Biochemist: The target is large ribosomal subunit protein uL14m from Acanthamoeba castellanii.

Target sequence: MINVQTVLKVADNSGAVFVSCIRLLNSSSRVGAGVGDTITVVVKKSIIKKNIKKSKEVKKGQVCSAVILRTIKGVKRWGNFFLRSSSNSVALINKYCLPIGSRLLGPVFREIRVNLKFSKIISIAQVTL

Starting minibinder: SIVMDMRDALFGSRTQRQMGRNLNRWVRRYRRVPGFRRRMRRLLRRIEREMEVDEPMVIFMIRHLRRLLQ

Predicted starting complex, target first:
Amino acid sequence: MINVQTVLKVADNSGAVFVSCIRLLNSSSRVGAGVGDTITVVVKKSIIKKNIKKSKEVKKGQVCSAVILRTIKGVKRWGNFFLRSSSNSVALINKYCLPIGSRLLGPVFREIRVNLKFSKIISIAQVTL
Amino acid sequence: SIVMDMRDALFGSRTQRQMGRNLNRWVRRYRRVPGFRRRMRRLLRRIEREMEVDEPMVIFMIRHLRRLLQ
């Protein structure tokens, strides 16, 4: 599960590469955050893009909201089956739960659909497992 | 769109047989779109490399798509 200080990979084309969780928004610290939960993160590493407007640039040290797309602990499916990832991955979102990037990298777990506010994120996913 | 059509076909499938038919139709529709096969193969390799899956419908999907995209 994801908690404060967890480092996560950014799976979108926002420019951010790694982020660290600084706050859980939809879960308690005792349980931690999972797929589909919103967390507050700080950007630890980003890619410098020369052709991007500064108002849309994601910078190291910037605080953003993010939604968890995949986790190492994974999700449990009907019949005690599972789906797990090799890394914990997020997509960066704005205050309206819209993605900051235009594309997601890799699959998104179906469990994110439980929360209807992420419909735009699902629409830009390459595949939902 | 390609992604939206695939998502609709996969989530509407309740059996492996139905999913196979939906995937066949989807690949046939889009196999001539520039970059489609390359993008889908790259996605499948990423899933195979980075995911641990024992869910039967997902395993079937991956195997069936791999066969269709050869």

Structural biologist: Nothing here is measured; the structures and all effects on binding are computed predictions.

Biochemist: Does F11Y/V53I/D54E change how well the binder holds the target?

Structural biologist: No, predicted binding stays about the same, so the starting design remains the baseline. Binder Y11 trades packing on target R113 and T128 for a hydrogen bond to the L129 backbone. I53 still rests on target L83, and E54 adds a salt bridge to target R84. With other packing shifting too, gains and losses may cancel.

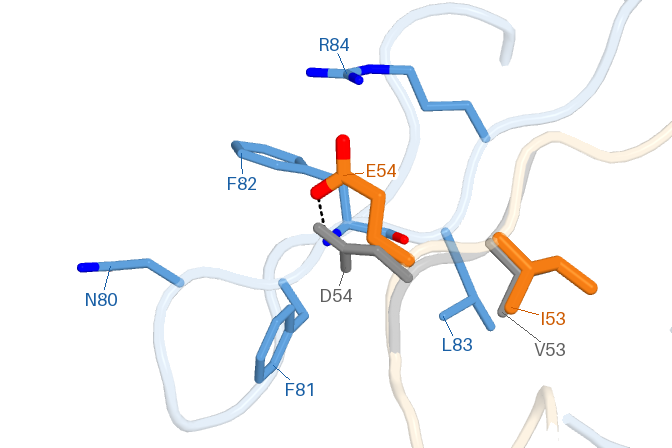
D54E and V53I, with old side chains gray, new ones orange, and target F81, F82, L83 and R84 blue. Here and below, any dashes link polar atoms that lie close in one sampled model; the text goes by what most predictions agree on, which may be fewer bonds.

Biochemist: Is binding lower or higher after L10M/W26F/V58I?

Structural biologist: Slightly higher in the prediction, and this mutant becomes the baseline. In the binder's first helix, L10 only grazes target V127, whereas M10 reaches L129. In its fourth helix, I58 keeps target L129 and adds L83. Neither residue at binder position 26 makes lasting contact. Fuller hydrophobic packing may help, though no edit is isolated.

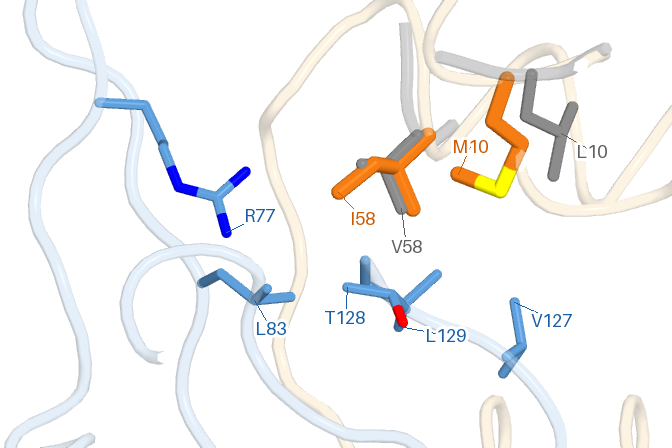
V58I and L10M with target L83, V127 and L129.

Biochemist: Is the binder worse or better than the baseline after I58W?

Structural biologist: It is predicted to bind far worse. Binder I58 fits against target L83 and L129, while the mutant cannot be placed reliably. Valine and isoleucine both fit here, so the indole ring is probably too bulky.

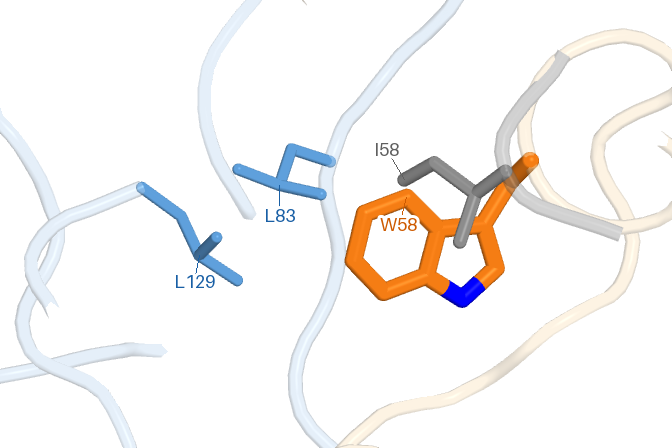
I58W with target L83 and L129, the old binder laid onto the new pose.

Biochemist: Would you keep E52K or drop it?

Structural biologist: Drop it here; predicted binding suffers slightly. This binder strand residue keeps its backbone hydrogen bond to target R84, but loses the salt bridge to that arginine and its packing on F82. The surviving backbone pairing, and a new salt bridge from binder E50 to target R70, may soften the charge reversal.

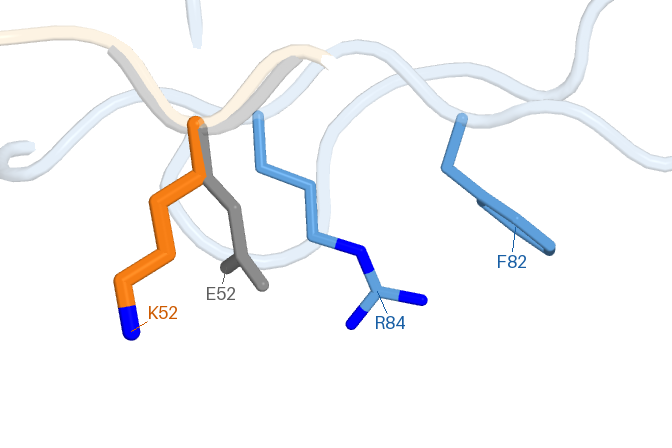
E52K with target F82 and R84.

Biochemist: Briefly, what does M51Y do to binding?

Structural biologist: It greatly impairs modelled binding. From the binder's strand, M51 nestles among target L83, R84, S85, P107 and F109. Tyrosine yields no dependable complex. A flexible, nonpolar chain plausibly suits this largely hydrophobic patch better than a rigid ring with a hydroxyl.

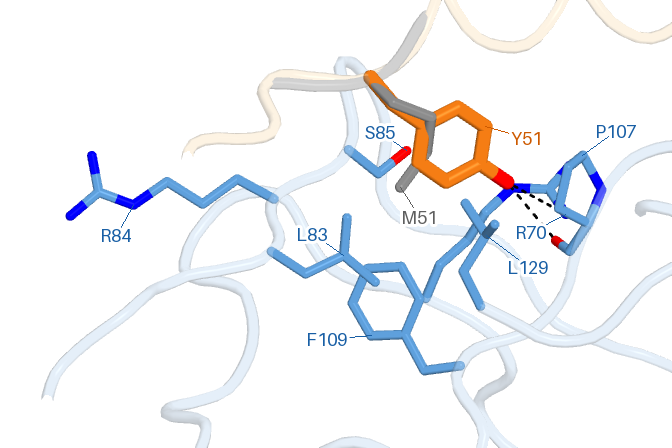
M51Y with target L83, R84, S85, P107 and F109.

Biochemist: How should R46H/M51H/E55D rank against the baseline?

Structural biologist: Far below it in predicted binding, with no trustworthy bound arrangement. In the baseline, binder R46 lies near the like-charged target R70, and binder E55 forms salt bridges with target R77 and R110. Shortening that acid could strain the bridges, and histidine is a polar replacement for M51, but their effects can't be separated.

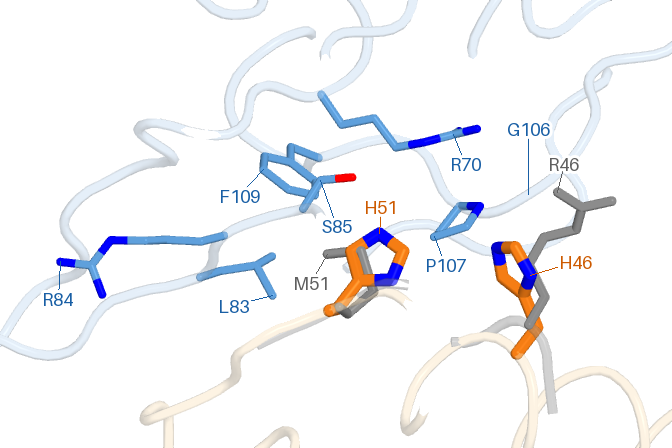
M51H and R46H with target R70, L83, P107 and F109.

Biochemist: Does D54W make the binder bind better, or not?

Structural biologist: No, it is expected to bind worse. Binder D54, in the loop after the strand, lies against target F81 and F82 and hydrogen-bonds to the F82 backbone. Tryptophan loses that bonding and merely brushes target F82 and L83. Extra hydrophobic surface apparently cannot replace the polar attachment that aspartate and glutamate both provide.

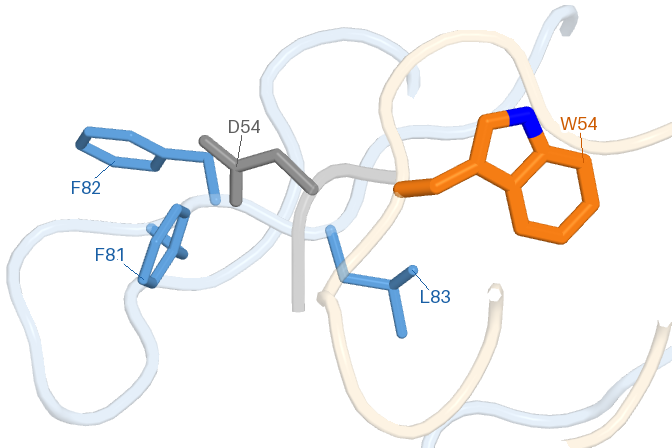
D54W with target F81, F82 and L83.

Biochemist: Is binding lower or higher after M4E/F11Y/E52K?

Structural biologist: Neither; the prediction is essentially the same, and the baseline stands. Binder position 4 has no persistent contact either way. Y11 keeps target R110 and swaps its other packing for a hydrogen bond to the T128 backbone, while K52 again loses the bridge to target R84. New packing from the binder's third helix onto target L105 and G106 may compensate.

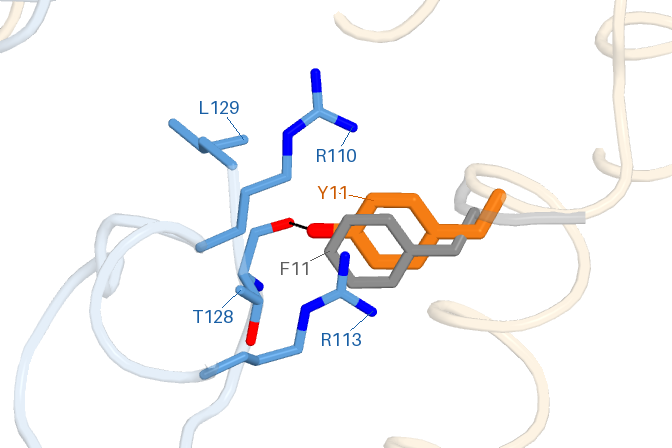
F11Y with target R110, R113, T128 and L129.

Biochemist: Is M10L/Q18E/E52P a worse binder than the baseline, or a better one?

Structural biologist: Far worse by prediction, with no credible placement. M10L undoes the edit that reaches target L129, and binder Q18 has no stable contact to lose. I suspect E52P, since proline lacks the amide hydrogen used in strand pairing and could break the backbone bond to target R84. This mutant doesn't isolate it, though.

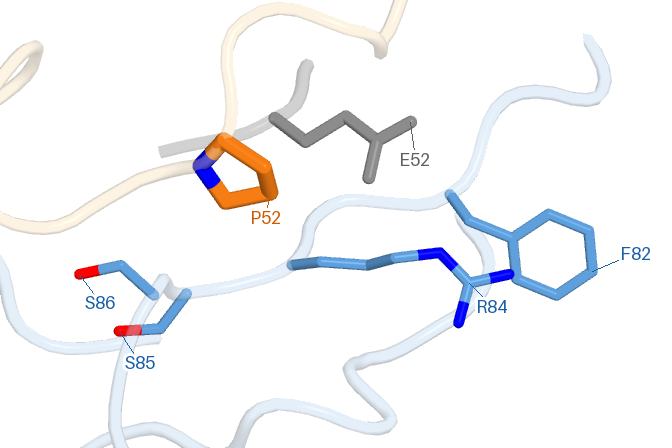
E52P with target F82, R84, S85 and S86.

Biochemist: Would you keep R46W/E52D/P56M or drop it?

Structural biologist: Drop it; computed binding suffers badly, and the complex is too uncertain to read. The edits put a bulky ring near target R70, shorten the acid that reaches target R84, and replace the fourth-helix proline resting on target F81. Any of these could disturb the fit.

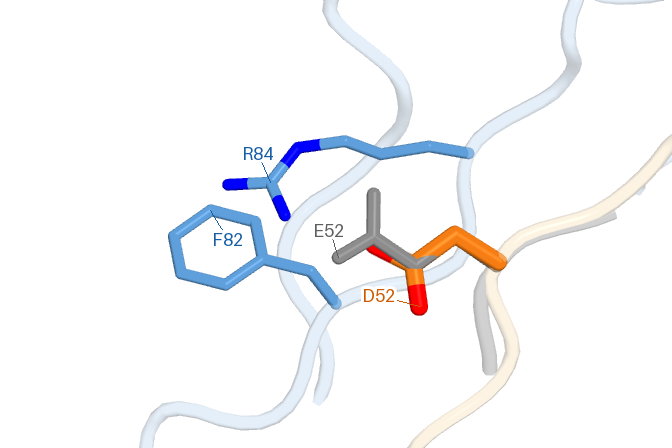
E52D with target F82 and R84.

Biochemist: Briefly, F11P and binding?

Structural biologist: No appreciable predicted effect, so the baseline keeps F11. That ring touches target R110, R113 and T128, while proline retains only R113. Nearby, binder V3 and R7 gain contacts with target I124 and S123, respectively. The first helix seems able to adjust and manage without the ring.

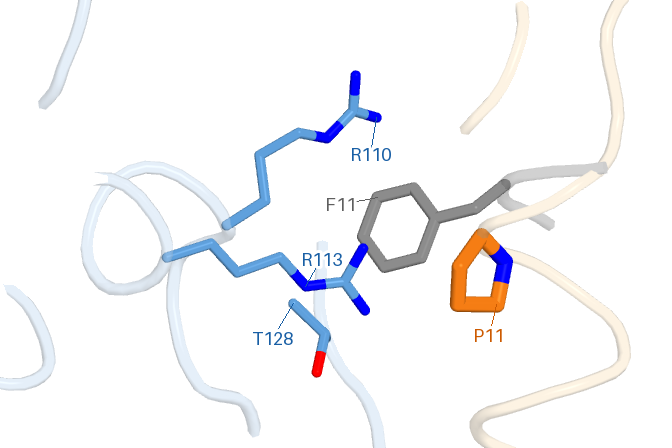
F11P with target R110, R113 and T128.

Biochemist: Where should M10W/E50H/M51W rank against the baseline?

Structural biologist: Below it in predicted binding. Binder W10 spreads from target L129 onto V127 and T128, hydrogen-bonding to the T128 backbone. H50 keeps the backbone bonds to target S86 and adds a hydrogen bond there. W51 loses target R84 but gains R70, V108 and L129, so a large ring can be accommodated. These richer contacts don't explain the decline.

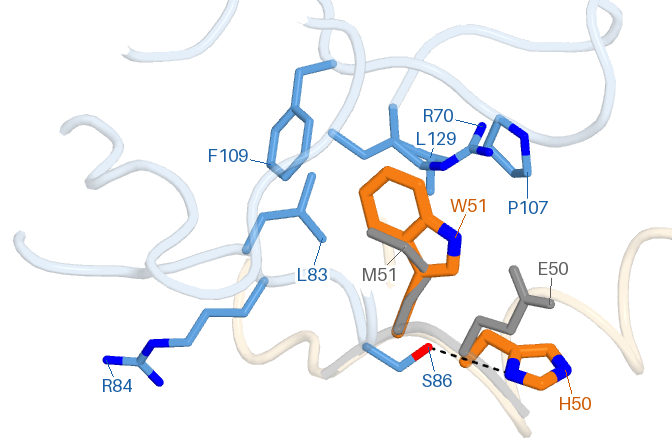
M51W and E50H with target R70, L83, S86, P107 and F109.

Biochemist: Does V53T make the binder bind better, or not?

Structural biologist: Yes, predicted binding goes up, and this becomes the baseline. Threonine is branched like valine and still sits against target L83, but it adds a hydrogen bond to the target's F82 backbone. Its hydroxyl probably secures the strand pairing without sacrificing that packing. Binder M51 also picks up target L129.

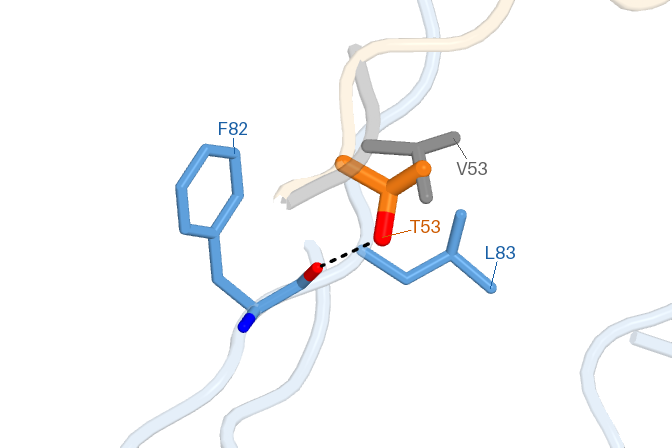
V53T with target F82 and L83.

Biochemist: Is binding lower or higher after R7H/A9V/E52K?

Structural biologist: Higher, as modelled, so these edits are carried forward. In the first helix, binder R7 hardly reaches target I122. H7 lies against target I122, A125, V127 and T128, hydrogen-bonding to T128 and the backbones of I122 and A125. Binder position 9 makes no steady contact before or after, and K52 gives up the salt bridge to target R84 but keeps the backbone bond. The compact histidine is a plausible contributor, since E52K alone is slightly unfavorable, but R7H is never tested by itself.

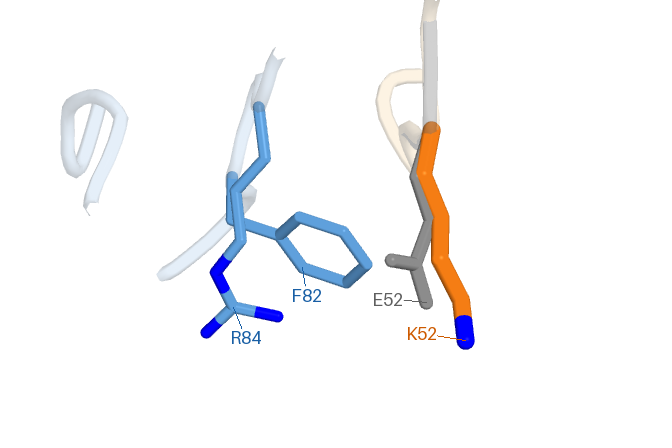
E52K with target F82 and R84.

Biochemist: Which design is best overall?

Structural biologist: The one carrying R7H/A9V/L10M/W26F/E52K/V53T/V58I. It is predicted to bind far better than the start, with a confidently modelled interface.

Final sequence: SIVMDMHDVMFGSRTQRQMGRNLNRFVRRYRRVPGFRRRMRRLLRRIEREMKTDEPMIIFMIRHLRRLLQ

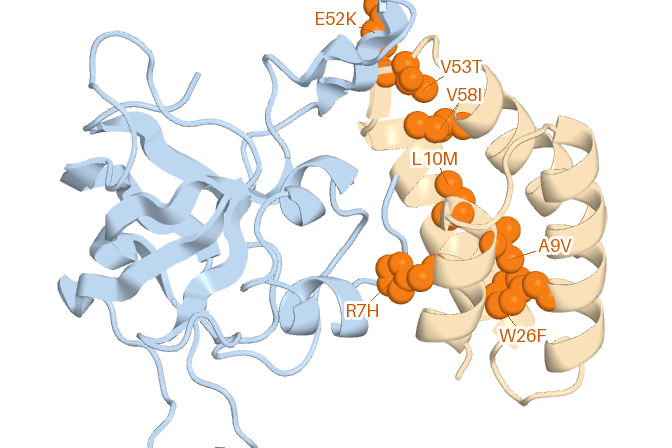
The final complex, with the target pale blue, the binder pale orange, and side chains that differ from the start as orange spheres.

Biochemist: What does this target want from a binder?

Structural biologist: The predictions favor backbone pairing between binder residues 50 to 54 and target F82, R84 and S86. Along that stretch, they favor flexible methionine at 51, threonine at 53 for both packing and hydrogen bonding, and an acid such as aspartate at 54. At 52, the backbone bond seems to matter more than the charge.

Around that core, they favor a medium-sized aliphatic residue at binder position 58, against target L83 and L129. Binder H7 and M10 engage the target's C-terminal stretch, though each is supported only in combination with other edits. Binder position 11 is tolerant.

They argue against tryptophan at binder positions 54 and 58, tyrosine at 51 and, less certainly, other rings at 51 or proline at 52. More contacts alone do not ensure better predicted binding.